# Fitting a nanobody around a tryptophan on a DUF3024 protein

A tryptophan sits on one strand of the DUF3024 domain-containing protein from Acidiferrobacter, in a site that mixes oily side chains with arginines and aspartates. Our starting nanobody meets it with two loops, CDR1 and CDR3, while CDR2 reaches a neighbouring loop.

Target: MNDLVAPPIHPNDVDRRRILRLLKNRRRYRYVTPTVLPGPEGYIVRSPCCSRTVDSAGGVIDVAWLRFRSGHNVWHLYRRDHITDAWVIQSAQPSLAEAVAELNDDPARVYWA

Starting nanobody: QVQLQESGGGLVQAGGSLRLSCAASERTFFISAMGWFRQAPGREREFLAQITLKTGTTYYAESVKDRTTISRDNAKNTVYLEMNNLNADDTGIYFCAAGLLGASSDAEDYFYWGQGTQVTVSS

Co-folded model of the target and the binder:
């Protein structure tokens, strides 16, 4: 008899806290404290704005949406387009840790602004 | 959690107008657009209109474009649907929906849905 555990549903509090922990490894902007909130099929990362061009008042901006696509166990990573407020897909990653690593590295400088 | 609540449904006479409201919860900061769908008995859910919340850009289904207006009040986190010259084919449940991905007429691109409000058009 097979006792299958249902796949984790996203968002959940365990993975929210895991993302918060992983964000401590970010390459830049370590002096601000990001937050991780539930979002559709995943998580929304917010941070105090680190660029006067995006928000001259230094308010909180949406940095990334981490969305789990259950069909192939793939994580989609979105950036926020601050001109239009649309979420724009940037990459697909095989694991949550790899998605957060891209967010931390931000090689194209598109998440943290 | 984003919660959507429709209001303004009910009985309307043919040739009349409806005005529906959809209030979004205070946690709408990550939503890009809100829209309206409807569903008549035995039919598939039909896109009516969408408005982008930051820019105010509107998109309409061609079948209702000339008698329908979508609008927003960002201070109240509310969007509105007005539809004129109603007929029996407009009877159905009207749903408010919210999405993140920009303009879309696909119900699958909307992640939050209200419970719906019944509109019944009588002759």

All structures and outcomes here are model predictions, and experiments might tell a different story. Each mutant is built on, and compared with, the reference, meaning the best design so far. Mutations are always in the nanobody, and numbering is sequential along each chain.

## 1. Position 111

The first mutant has isoleucine in place of Phe111, a CDR3 residue resting against the target's Pro40, Trp65 and Arg67. Predicted affinity is much lower. Isoleucine keeps the first two contacts but loses the arginine, which may favor lying against a flat aromatic ring.

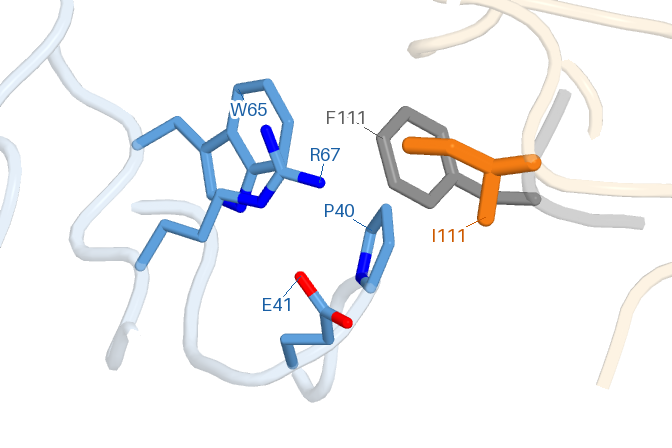
Isoleucine (orange) in place of Phe111 (gray), with target residues Pro40, Trp65 and Arg67 in blue. The close-ups each come from a single predicted structure, whose polar contacts are dashed; the text goes by what most predictions agree on, which may be fewer bonds.

## 2. Position 111

Next comes serine in place of Phe111, the ring touching the target's Pro40, Trp65 and Arg67. The predicted effect is negative. Serine reaches only Pro40, while the nanobody's Leu101 picks up the target's Trp87. The contacts do not explain why serine costs less than isoleucine.

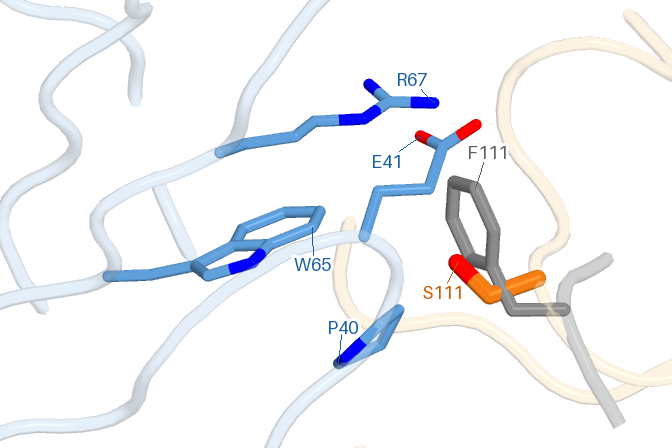
Serine at 111, beside the target's Pro40, Trp65 and Arg67.

## 3. Positions 54 and 101

This mutant puts tyrosine in place of Lys54 and valine in place of Leu101. In CDR2, the lysine touches the target's Ile83, hydrogen-bonds to the His82 backbone and forms a salt bridge with Asp85. In CDR3, the leucine contacts the target's Trp65 and Tyr78.

The modelled interface deteriorates sharply, and no reliable pose emerges. Either the lost charge or valine's shorter reach could be responsible.

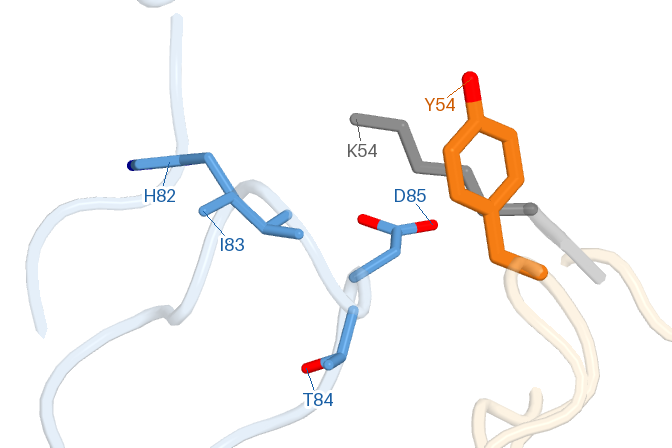
Tyrosine at 54, near the target's His82, Ile83 and Asp85.

## 4. Positions 32 and 101

Here we have phenylalanine in place of Ser32 and threonine in place of Leu101. The CDR1 serine hydrogen-bonds to the target's Asp85 backbone, and the leucine meets its Trp65 and Tyr78. Predicted affinity is far lower, with the binding position uncertain. Crowding at 32 and polarity at 101 are both plausible causes.

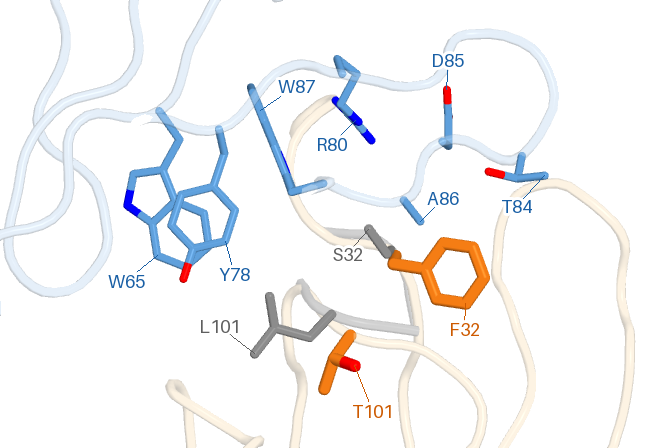
Phe32 and Thr101 laid onto the earlier pose, with the target's Trp65, Tyr78 and Asp85.

## 5. Positions 54 and 100

Glutamate in place of Lys54, the partner of the target's Asp85, comes with proline in place of Leu100. This CDR3 leucine touches the target's Pro40, Trp65 and Trp87, and makes a backbone-to-backbone hydrogen bond with Trp87.

The predicted effect is strongly negative, and the model cannot confidently place the nanobody. Glutamate may repel Asp85, while proline has no backbone NH to donate.

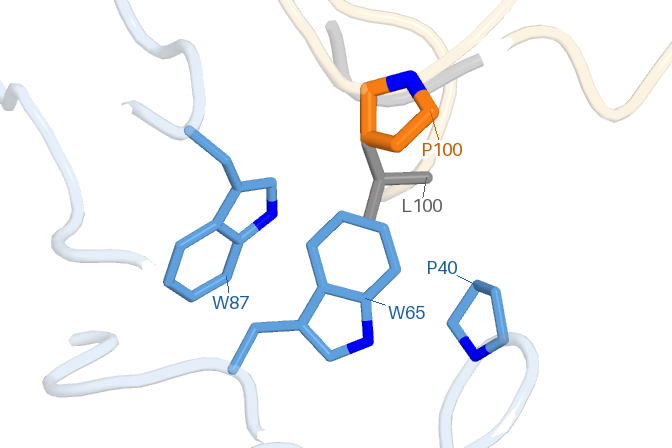
Proline at 100, with the target's Pro40, Trp65 and Trp87.

## 6. Position 32

Glycine in place of Ser32 alters the residue bonded to the target's Asp85 backbone. The modelled interface deteriorates greatly, leaving no dependable pose. Beyond removing the hydroxyl, glycine may make CDR1 too flexible.

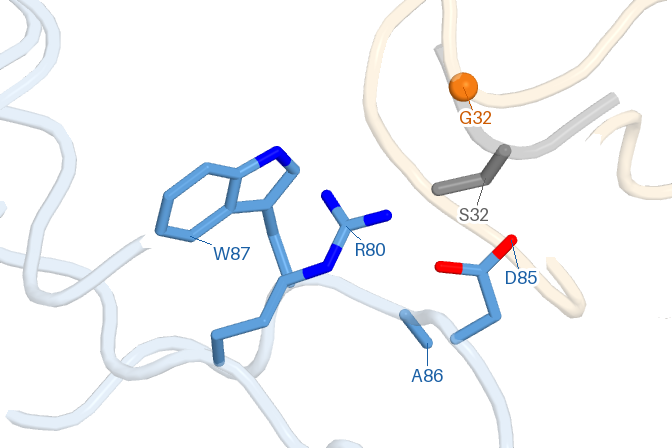
Glycine at 32, near the target's Arg80, Asp85 and Ala86.

## 7. Positions 29 and 32

This mutant has aspartate in place of Phe29 and methionine in place of Ser32, the hydrogen-bond partner of the target's Asp85. Phe29, in CDR1, lies against the target's Leu37, Arg46 and Asp62, and its backbone bonds to Arg80.

Predicted affinity is much lower and the pose is unresolved. Aspartate may sit poorly beside Leu37 and Asp62, or methionine may be too long.

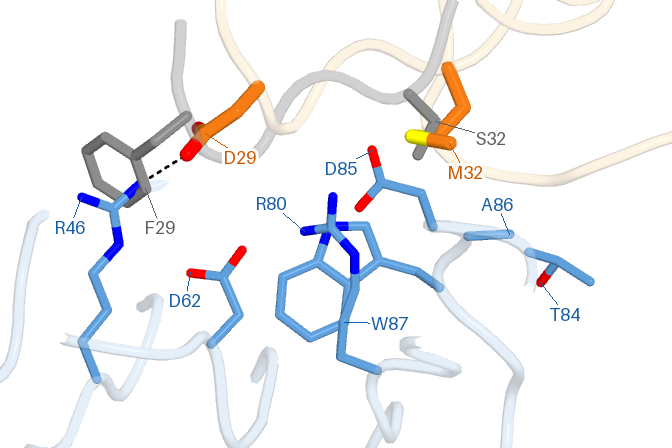
Asp29 and Met32, with the target's Arg46, Asp62, Arg80 and Asp85.

## 8. Position 101

Glutamine in place of Leu101 changes the side chain facing the target's Trp65 and Tyr78. The predicted effect is heavily negative, with no trustworthy pose. The two residues are similar in size, so a polar amide probably suits this aromatic patch badly.

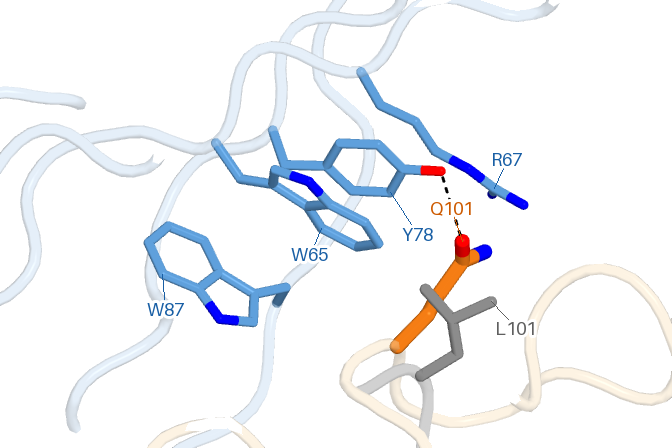
Glutamine at 101, beside the target's Trp65 and Tyr78.

## 9. Positions 27 and 100

Lysine in place of Arg27 accompanies phenylalanine in place of Leu100. The CDR1 arginine only grazes the target's Leu37, whereas the leucine contacts its Pro40, Trp65 and Trp87. The modelled interface deteriorates markedly.

Lys27 makes no lasting contact. Phe100 keeps leucine's partners and adds the target's Ile44, but elsewhere the nanobody's Phe29 loses Leu37, Phe30 loses its packing on Trp87, and Tyr112 loses Pro40. Despite a few other gains, the larger ring may be displacing its neighbours.

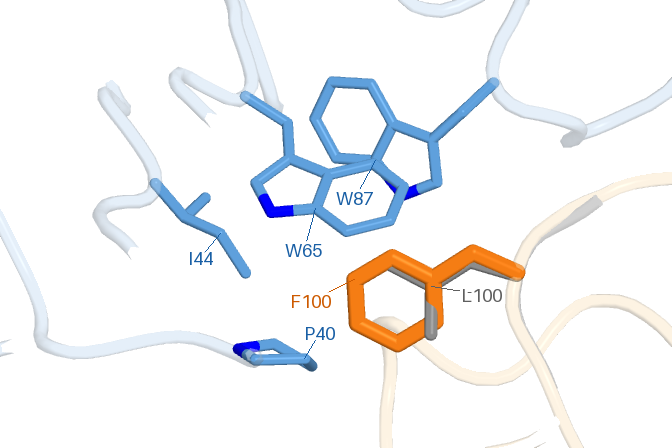
Phenylalanine at 100, among the target's Pro40, Ile44, Trp65 and Trp87.

## 10. Positions 111 and 112

Now CDR3 carries leucine in place of Phe111 and serine in place of Tyr112. Both old rings touch the target's Pro40, and Phe111 also meets Trp65 and Arg67. Predicted affinity is far lower, and no convincing pose appears. That fits the earlier losses at 111, although serine may contribute.

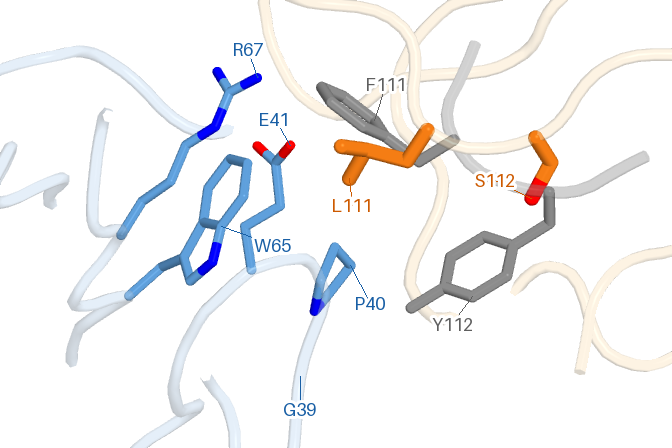
Leu111 and Ser112, with the target's Pro40, Trp65 and Arg67.

## 11. Position 101

This mutant has phenylalanine in place of Leu101, against the target's Trp65 and Tyr78. The modelled interface improves, and Phe101 enters the reference. Its partners are unchanged, but a broader hydrophobic face may cover them more fully.

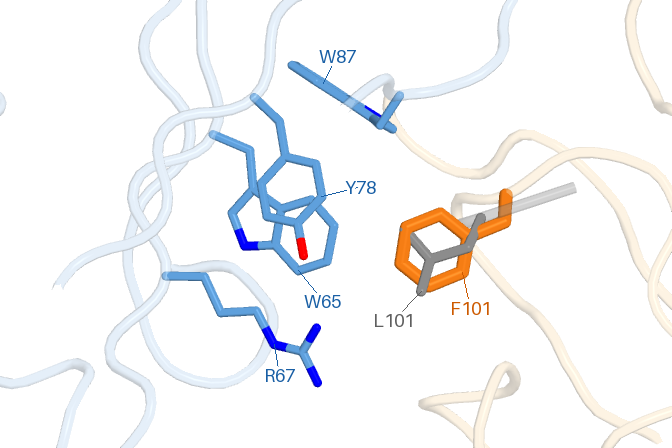
Phenylalanine at 101, beside the target's Trp65 and Tyr78.

## 12. Position 33

Valine in place of Ala33 changes a CDR1 residue with no consistent target contact. Predicted affinity is essentially unchanged, so the reference keeps alanine. Valine also stays clear of the target, though the nanobody's Phe30 now touches Pro40 and its Ser32 bonds to Arg80.

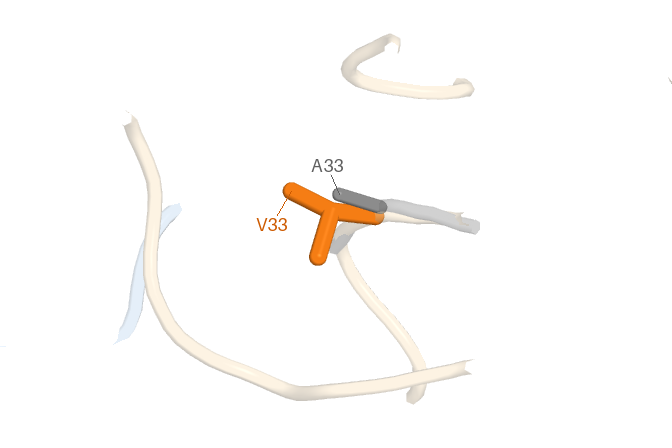
Valine at 33, with no target residue close enough to draw.

## 13. Positions 30 and 54

Glycine in place of Phe30 is paired with isoleucine in place of Lys54. The CDR1 ring rests on the target's Ile44 and Trp87, with a backbone hydrogen bond to the latter, and the lysine engages the target's His82 and Asp85.

The predicted effect is severely negative, and the pose becomes uncertain. Losing either the ring's packing or the lysine's polar tip could explain it.

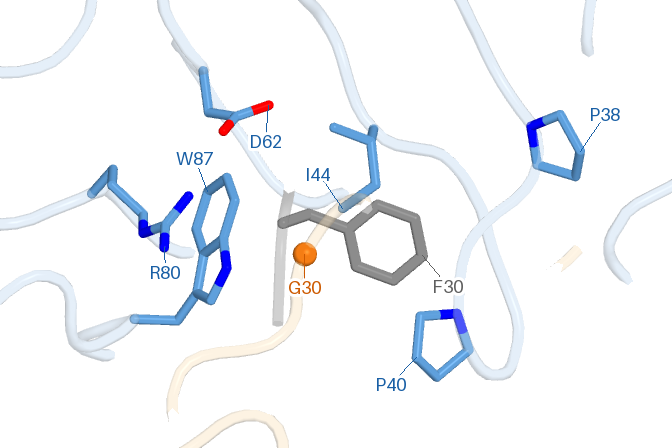
Gly30 laid onto the earlier pose, near the target's Ile44 and Trp87.

## 14. Positions 32 and 101

Here proline in place of Ser32 joins tyrosine in place of Phe101. The serine bonds to the target's Asp85 backbone, and the ring meets its Trp65 and Tyr78. The modelled interface deteriorates steeply, with no credible pose. Proline may distort CDR1, or the new hydroxyl may disturb the aromatic patch.

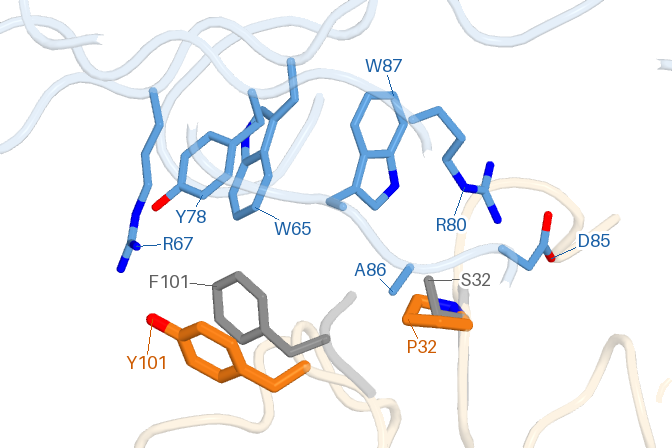
Tyr101 and Pro32 laid onto the earlier pose, with the target's Trp65, Tyr78 and Asp85.

## 15. Position 111

Tyrosine in place of Phe111 adds a hydroxyl to the ring contacting the target's Pro40, Trp65 and Arg67. Predicted affinity is much lower. Tyrosine retains only Pro40, although the nanobody's Phe101 gains the target's Trp87. A ring alone seems insufficient, perhaps because the hydroxyl does not fit.

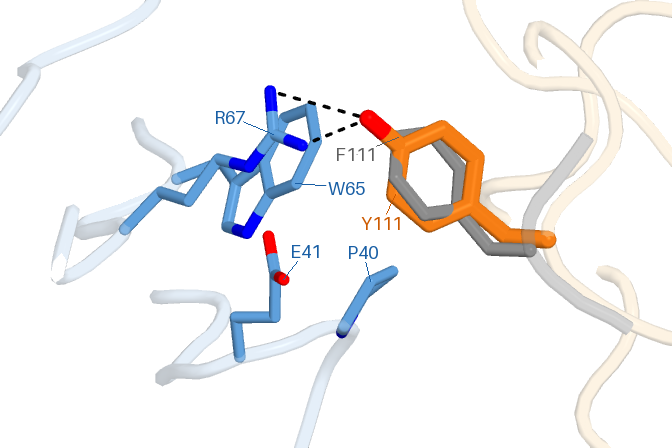
Tyrosine at 111, with the target's Pro40, Trp65 and Arg67.

## 16. Positions 100 and 101

This mutant has methionine in place of Leu100, which touches the target's Pro40, Trp65 and Trp87, and leucine in place of Phe101, which touches Trp65 and Tyr78. The predicted effect is positive, and both mutations are carried forward.

Both positions keep their packing partners. The nanobody's Phe29 gains Ile44, Phe30 gains Pro40, and Lys54 bonds to the Ile83 backbone, while the hydrogen bonds from positions 32 and 100 and the Tyr112 contact disappear. Only Met100 now differs from the start, so it accounts for the net gain, perhaps by flexing to let CDR1 settle closer.

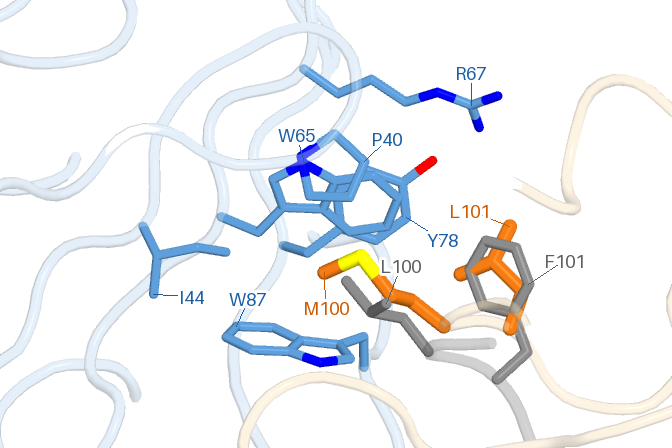
Met100 and Leu101, with the target's Pro40, Trp65, Tyr78 and Trp87.

## 17. Positions 29 and 33

Serine in place of Phe29 comes with valine in place of Ala33. The ring spans the target's Leu37, Ile44, Arg46 and Asp62, while the alanine has no stable contact. Predicted affinity is lower.

Ser29 offers just a hydrogen bond to the target's Arg46, and Val33 brushes Ala86. The nanobody's Phe30 also leaves Ile44 and Trp87, suggesting that Phe29 helps position its neighbour.

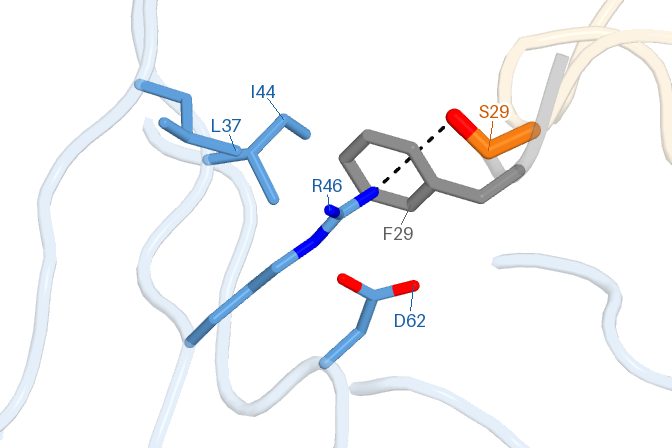
Serine at 29, with the target's Leu37, Ile44, Arg46 and Asp62.

## 18. Positions 30 and 33

Tyrosine in place of Phe30 is combined with valine in place of Ala33. The old ring contacts the target's Pro40, Ile44 and Trp87, and the alanine has no steady partner. The modelled interface improves, and both mutations join the reference.

Tyr30 preserves the ring's contacts, and Val33 remains off the target. The nanobody's Met100 regains the backbone bond to Trp87, and Ser32 leans on Asp85. Valine alone was neutral earlier, which hints at tyrosine as the cause, but tyrosine is never tested separately.

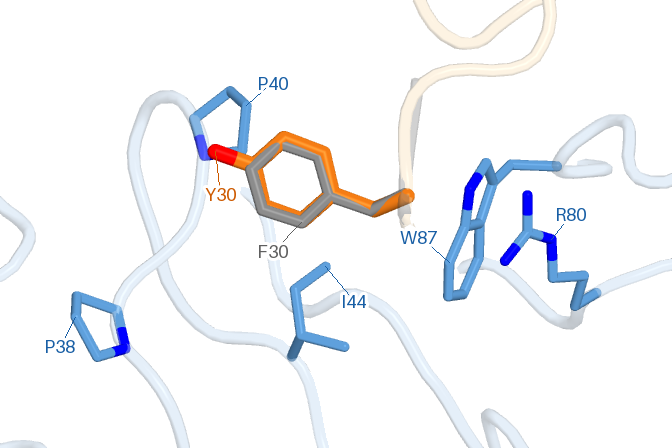
Tyrosine at 30, beside the target's Pro40, Ile44 and Trp87.

## 19. Positions 31 and 111

This mutant has phenylalanine in place of Ile31, a CDR1 residue skimming the target's Arg80, and methionine in place of Phe111, which now touches the target's Pro40, Glu41, Trp65 and Arg67. The predicted effect is strongly negative, with no reliable pose. Losing Phe111 is a likely cause, though added bulk at 31 could also matter.

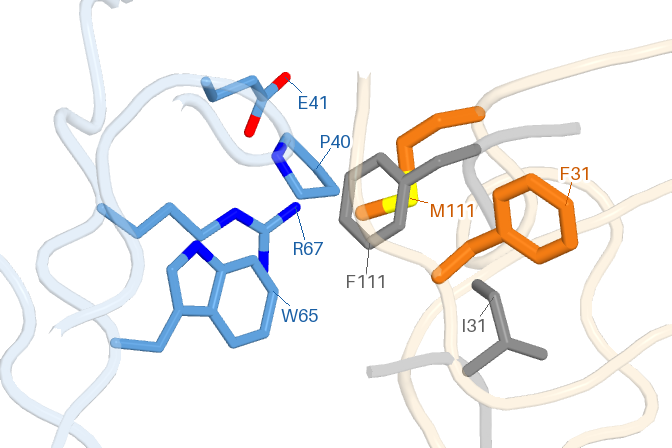
Met111 and Phe31, with the target's Pro40, Glu41, Trp65 and Arg67.

## What this target wants

The best design is mutant 18, carrying Tyr30, Val33 and Met100. Its modelled interface is confident, and its predicted affinity is far higher than at the start.

Final nanobody: QVQLQESGGGLVQAGGSLRLSCAASERTFYISVMGWFRQAPGREREFLAQITLKTGTTYYAESVKDRTTISRDNAKNTVYLEMNNLNADDTGIYFCAAGMLGASSDAEDYFYWGQGTQVTVSS

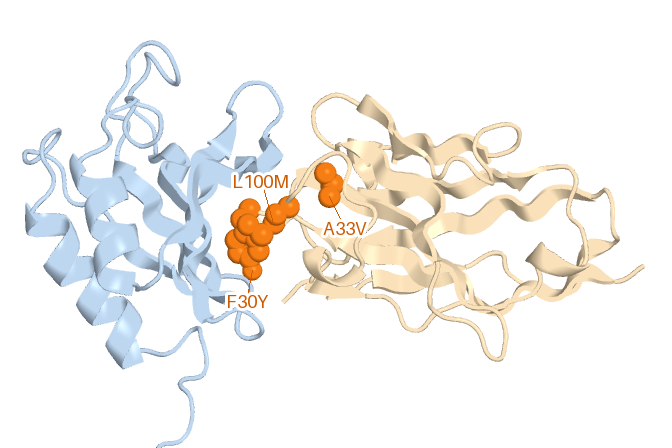
The final complex, with the target pale blue, the nanobody pale orange and the changed side chains as orange spheres.

The predictions favor hydrophobic cover over the target's Pro40, Ile44, Trp65 and Trp87, with backbone hydrogen bonds to Trp87 from nanobody positions 30 and 100. That means rings at 29 and 30, flexible methionine at 100, and leucine or phenylalanine at 101. At 111 they favor phenylalanine over every replacement tried, even tyrosine.

Around this core, the model pairs the nanobody's Lys54, Glu108 and Asp109 with the target's Asp85, Arg69 and Arg67, respectively. Lys54 is only ever changed alongside another residue, and the two acids are untested, so their individual importance is uncertain.

The predictions argue against glycine at 32 and a polar side chain at 101. Less firmly, since the evidence comes from paired mutations, they discourage bulk or proline at 32, a ring or proline at 100, and stripping the rings from CDR1.